Nanobody variants against a Thermoprotei sugar phosphate isomerase/epimerase

The target is a sugar phosphate isomerase/epimerase from Thermoprotei: MRYAFTTLAYPDLKLPEVIERVKRFGFDAVELRVADDGIHLKPSYPIEKSVKEIIGDIKVSDLAGYARFSSPDDLEREKNIKLAETLILMAHDLGTSGVRVYAGQFKDSPEDAIKRVRNSLNGLAEFAEKNNVVLMIETHDEMAKLDFLLKLIKGLDERIGLVYDPANMIFSGEKHEDVFPKIYTRVKHVHIKDFVVKDGKRLFVRPGRGVVPIKEIVKDLIKVGYQGYISVEWEKMWNRDIEDADVVLPLYLEYLKRCEE

The starting binder is a nanobody (VHH), numbered sequentially: EVQLVESGGGLVQPGGSLRLSCAASGFSSIAFLTSWVRQAPGKGLEWVATILEVVGYTDYVDSVKGRFTISRDNAKKSLYLQMNSLRAEDTAVYYCAKLRFSPSDEFSRGQGTLVTVSS

All structures here are models, and the effects on binding are predicted from them rather than measured.

The first variant is S29->A + L99->R. Binder S29, in CDR1, rests against target F148, and binder L99, in CDR3, against target F171 and S172. Predicted affinity falls sharply, and the starting design remains the incumbent. The variant cannot be placed reliably on the target, so its contacts are unknown. A charged arginine may suit the nonpolar ring of target F171 poorly, though neither edit is tested alone.

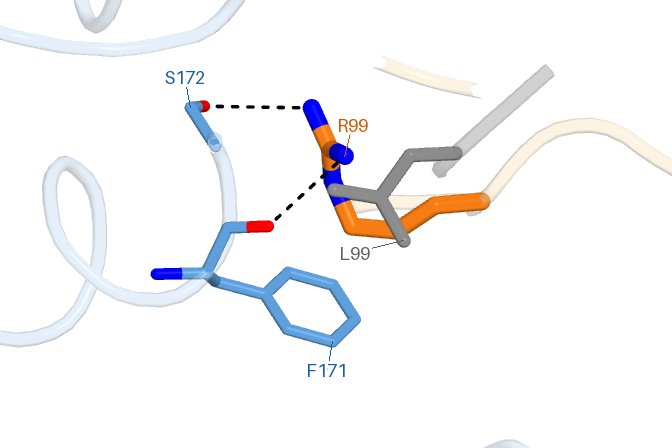
Binder L99->R with target F171 and S172, showing the old side chain in gray, the new one in orange and target residues in blue. Only one of the repeated predictions is pictured each time, with dashes for its possible hydrogen bonds; a bond that most other predictions lack is treated as absent in the text.

F101->Q + E106->Y changes CDR3. Binder F101 sits among target H140, D141, A144, N168 and F171 and forms a backbone hydrogen bond with target R202, while binder E106 has no lasting contact. The variant is inferior by the score. Q101 lies against target R202 alone, and Y106 finds no steady partner. Binder S28 gains a hydrogen bond to target D147, but binder L52 leaves target V197. The likely cost is that a flexible, polar glutamine cannot fill the site the aromatic ring occupies.

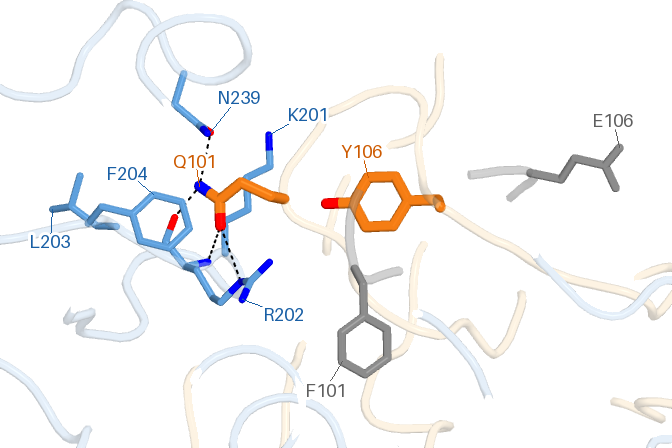
Binder F101->Q + E106->Y near target K201, R202, F204 and N239, with the old binder laid onto the new pose.

In CDR2, V54->Q + Y57->M replaces a valine touching target G173 and K175 and a tyrosine touching target V197. Predicted affinity is essentially unchanged, and the incumbent stays. Q54 keeps only target G173, and M57 still meets target V197. Binder F27 and V55 lose target P110 and V211, respectively. The result suggests that position 57 does not need an aromatic ring.

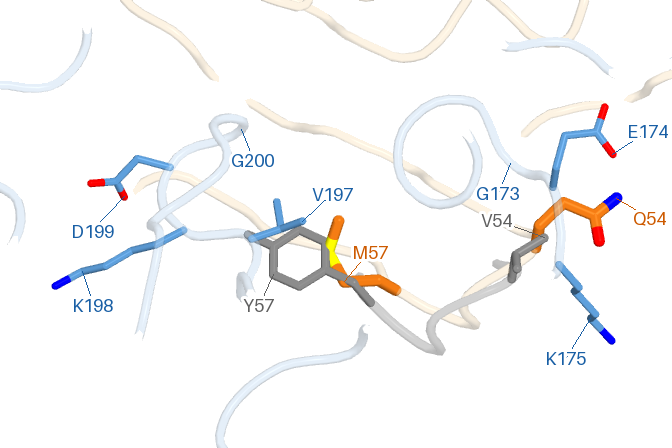
Binder V54->Q + Y57->M with target G173, K175, V197 and their neighbors.

A31->S + S102->N pairs a CDR1 edit with one in CDR3. Binder A31 lies against target K145, and binder S102 has no regular partner. The pair is computed to be favorable and becomes the incumbent. S31 grazes target K145 and S172, N102 grazes target W238, and binder F32 adds a contact with target S172. A small hydroxyl plausibly suits the polar surroundings of position 31, but such light contacts do not show which edit matters.

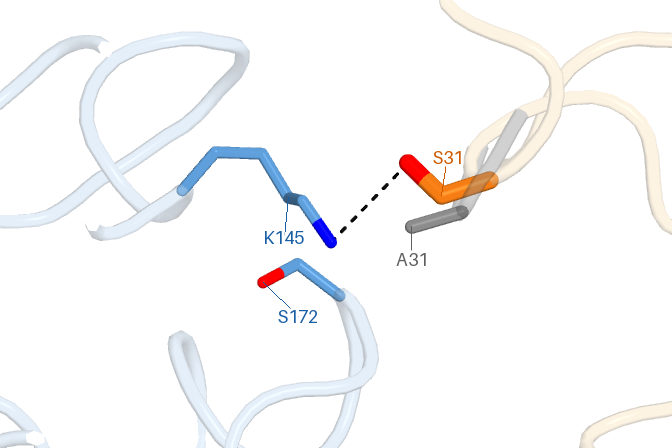
Binder A31->S beside target K145 and S172.

Next is Y57->W + P103->F. In the incumbent, binder Y57 touches target V197 and hydrogen-bonds to the backbone of target D199 and G200, while P103, in CDR3, rests on target N239. The variant is far inferior by the score and is dropped. It yields no trustworthy model of the complex, so contacts cannot explain the result. Added bulk or the loss of proline's restraint on the loop could be responsible.

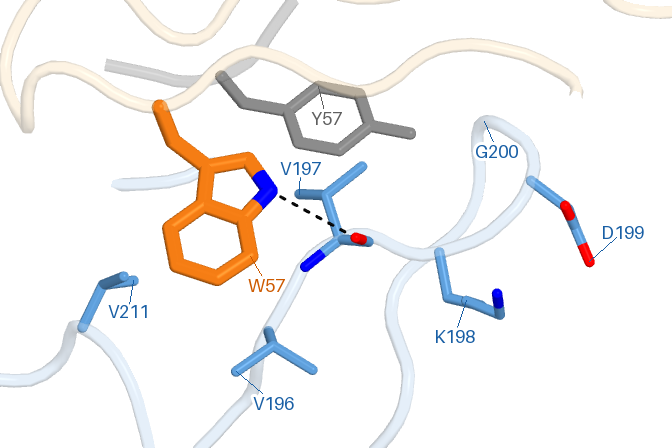
Binder Y57->W with target V197, D199, G200 and V211.

F32->G + L99->P edits CDR1 and CDR3. Binder F32 contacts target E142, K145 and S172, and binder L99 contacts target F171. Predicted affinity rises, and both edits are carried forward. P99 stays on target F171, while G32 only brushes target F171, S172 and G173. The gains appear next door: binder S31 hydrogen-bonds to the backbone of target S172, and binder L33 both lies against target F171 and forms a backbone-to-backbone hydrogen bond with it. In exchange, binder L52 loses target F171 and V197, and binder Y57 loses its bond to target D199. Removing the side chain at 32 probably lets the CDR1 backbone approach the target, although the proline may also contribute.

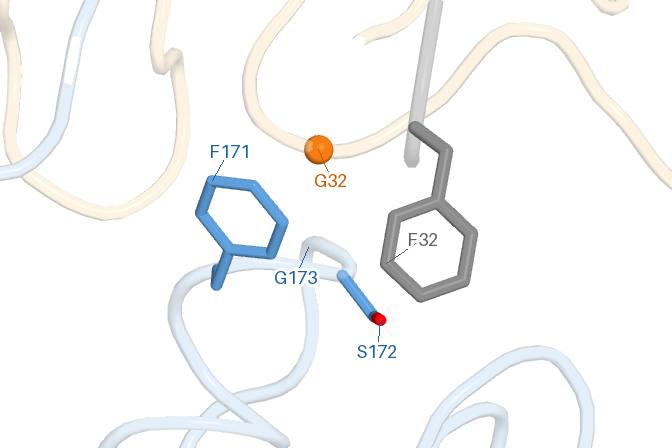
Binder F32->G by target F171, S172 and G173, with the old binder overlaid on the new pose.

G32->L + Y57->W replaces that glycine, with its light touch on target F171 through G173, and the tyrosine on target V197. This is computed to be strongly unfavorable, so the incumbent stands. L32 reaches target E142, K145 and F148, and W57 keeps target V197. Despite gains elsewhere, including binder F27 on target K151, binder S31 loses its bond to target S172, and binder L33 loses both its bond and its packing with target F171. That pattern suggests a side chain at 32 pushes the loop away again, though the tryptophan may share the blame.

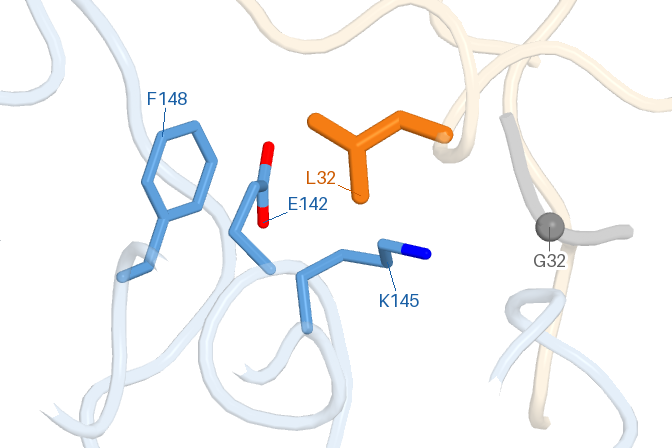
Binder G32->L by target E142, K145 and F148, with the old binder overlaid on the new pose.

In S29->D + Y57->V, the old serine just reaches target K145 and the old tyrosine lies on target V197. The variant is superior by the score and takes over as the incumbent. D29 has no persistent contact, and V57 holds target V197 with a much smaller side chain. Binder L52 regains target F171 and V197, although binder D59 comes close to the like-charged target D199. The compact valine may let CDR2 settle onto this nonpolar patch, but its effect is not separated from the aspartate's.

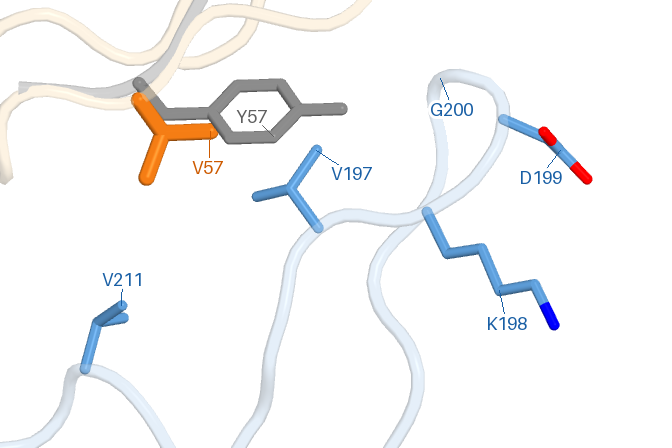
Binder Y57->V with target V197 through G200 and V211.

G32->W + P103->M alters the glycine beside target F171 through G173 and a proline that now rests on target W238. Predicted affinity falls, and neither edit is kept. W32 contacts target K145 and S172, and M103 contacts target K201. Binder D29 gains a salt bridge to target K145, and binder F27 trades target D108 and S109 for F148. The backbone bond between binder L33 and target F171 disappears, which may outweigh the added contacts.

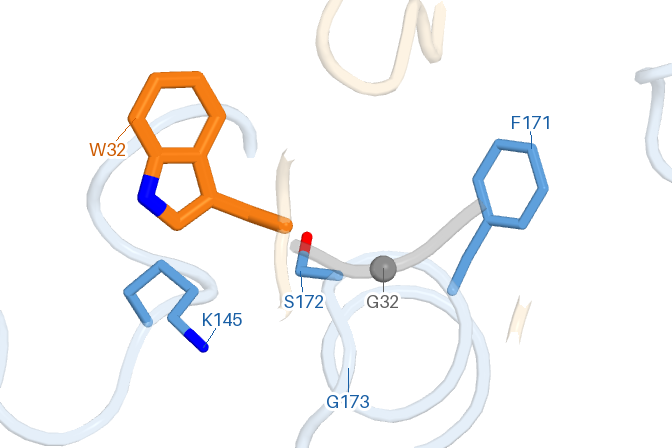
Binder G32->W with target K145, F171, S172 and G173.

S31->R + G32->A changes adjacent CDR1 residues. Binder S31 now hydrogen-bonds to target K145, and binder G32 still skims target F171 through G173. By the score, the variant is greatly inferior to the incumbent. R31 puts a positive charge near target K145, A32 touches that same lysine, and binder R100 approaches the positive target K201. Binder L33 loses its bond and packing with target F171. Charge repulsion is a likely cost, and even a methyl group at 32 may be too much for the close backbone fit.

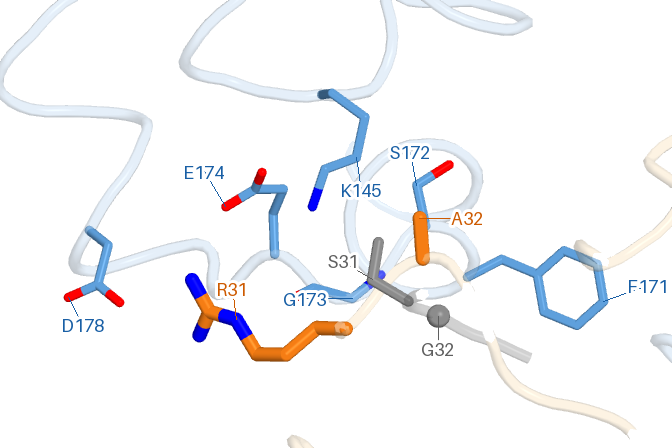
Binder S31->R + G32->A with target K145, F171 through E174 and D178.

G32->Y + L33->D replaces the same glycine together with the leucine that lies on target F171 and V197 and bonds to the F171 backbone. Predicted affinity falls steeply, leaving the incumbent in place. Y32 meets target K145 and F148, while D33 has no stable contact. Binder S31 loses its bond to target K145, and binder L52 loses target I170 and F195. A salt bridge from binder K98 to target E142 is among the gains. Bulk at 32 and a carboxylate facing a nonpolar patch probably both disturb the fit.

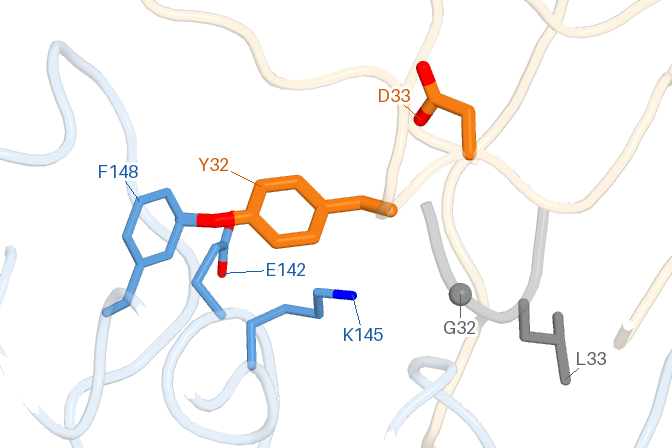
Binder G32->Y + L33->D near target E142, K145 and F148, with the old binder laid onto the new pose.

L52->M + V55->F turns to CDR2, where binder L52 contacts target I170, F171, F195 and V197, and binder V55 contacts target V211. The pair is computed to be highly unfavorable and is discarded. M52 retains only target F195 and V197, while F55 touches target I170 as well as V211. Both replacements are hydrophobic, so shape seems to matter here: methionine lacks leucine's branch, and the larger ring may crowd the patch.

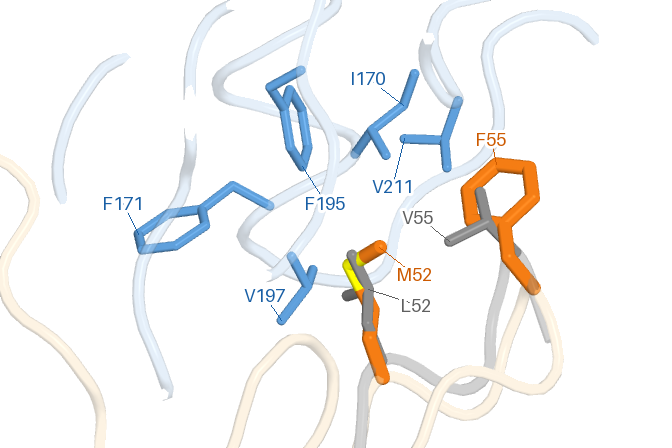
Binder L52->M + V55->F with target I170, F171, F195, V197 and V211.

S28->A + S104->P + E106->G edits one CDR1 residue and two in CDR3, none in steady contact with the target. Predicted affinity rises, making this the incumbent. P104 lightly touches target W238, while A28 and G106 remain without regular partners. Binder V55 gains target I170, but binder L52 loses target F171 and V197, and binder D105 loses a hydrogen bond to target Q105. These contacts do not explain the gain; proline and glycine may change the shape CDR3 prefers.

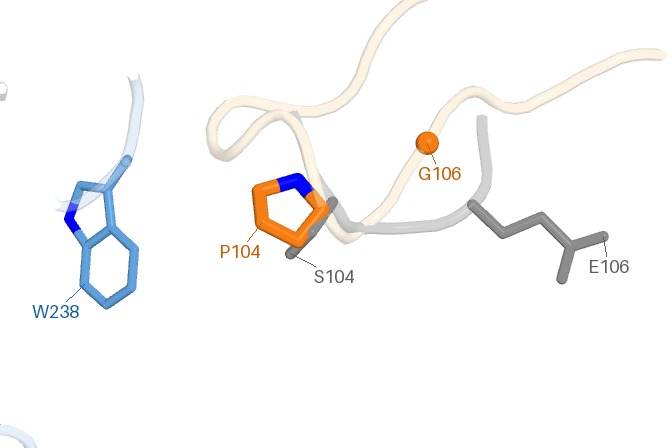
Binder S104->P + E106->G with target W238.

L33->V + V54->A shortens two side chains. Binder L33 has its backbone bond to target F171 and lies against target F171 and V197, while binder V54 touches target G173 and K175. The variant is far inferior by the score and is not kept. V33 preserves both interactions with target F171 but misses V197, and A54 keeps only target G173. Binder V55 and V57 also lose target I170 and V197, respectively. The backbone bond appears insufficient without the nonpolar packing around it.

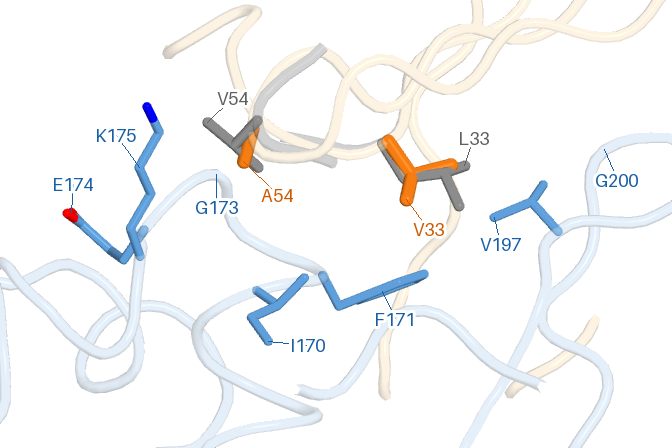
Binder L33->V + V54->A with target I170, F171, G173, K175 and V197.

The best design carries S28->A + S29->D + A31->S + F32->G + Y57->V + L99->P + S102->N + S104->P + E106->G. It is far superior to the start by the score, and its interface is modelled with confidence. Its sequence is: EVQLVESGGGLVQPGGSLRLSCAASGFADISGLTSWVRQAPGKGLEWVATILEVVGVTDYVDSVKGRFTISRDNAKKSLYLQMNSLRAEDTAVYYCAKPRFNPPDGFSRGQGTLVTVSS

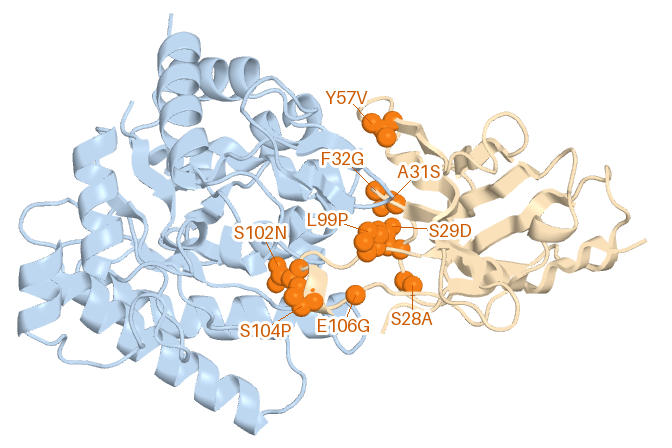
The whole final complex, with the target pale blue, the binder pale orange and side chains that differ from the start as orange spheres.

The predictions favor a binder gathered around target F171. Binder L33, P99 and F101 all lie against this residue, and L33 also hydrogen-bonds to its backbone. That bond appears only with glycine at binder position 32. Position 33 seems to need a nonpolar side chain long enough to reach target V197, position 99 accepts leucine or proline, and position 101 suits an aromatic ring among target H140, D141, A144 and N168. A small polar residue at binder position 31 can hydrogen-bond to target K145.

In CDR2, the predictions favor branched aliphatic side chains: binder L52 on target I170 and F195, V54 on target G173 and K175, V55 on target I170 and V211, and V57 on target V197. Binder F27 on target D108 through P110, and binder W47 and T50 by target G200, complete the interface but are never edited. Because edits always come in groups, the things to avoid are inferences: any side chain at 32, a positive charge beside target K145, charged or polar replacements at 33, 99 and 101, and trimming or enlarging the fitted nonpolar residues. Extra contacts, even salt bridges, do not raise predicted affinity in any variant that gives up the backbone bond to target F171.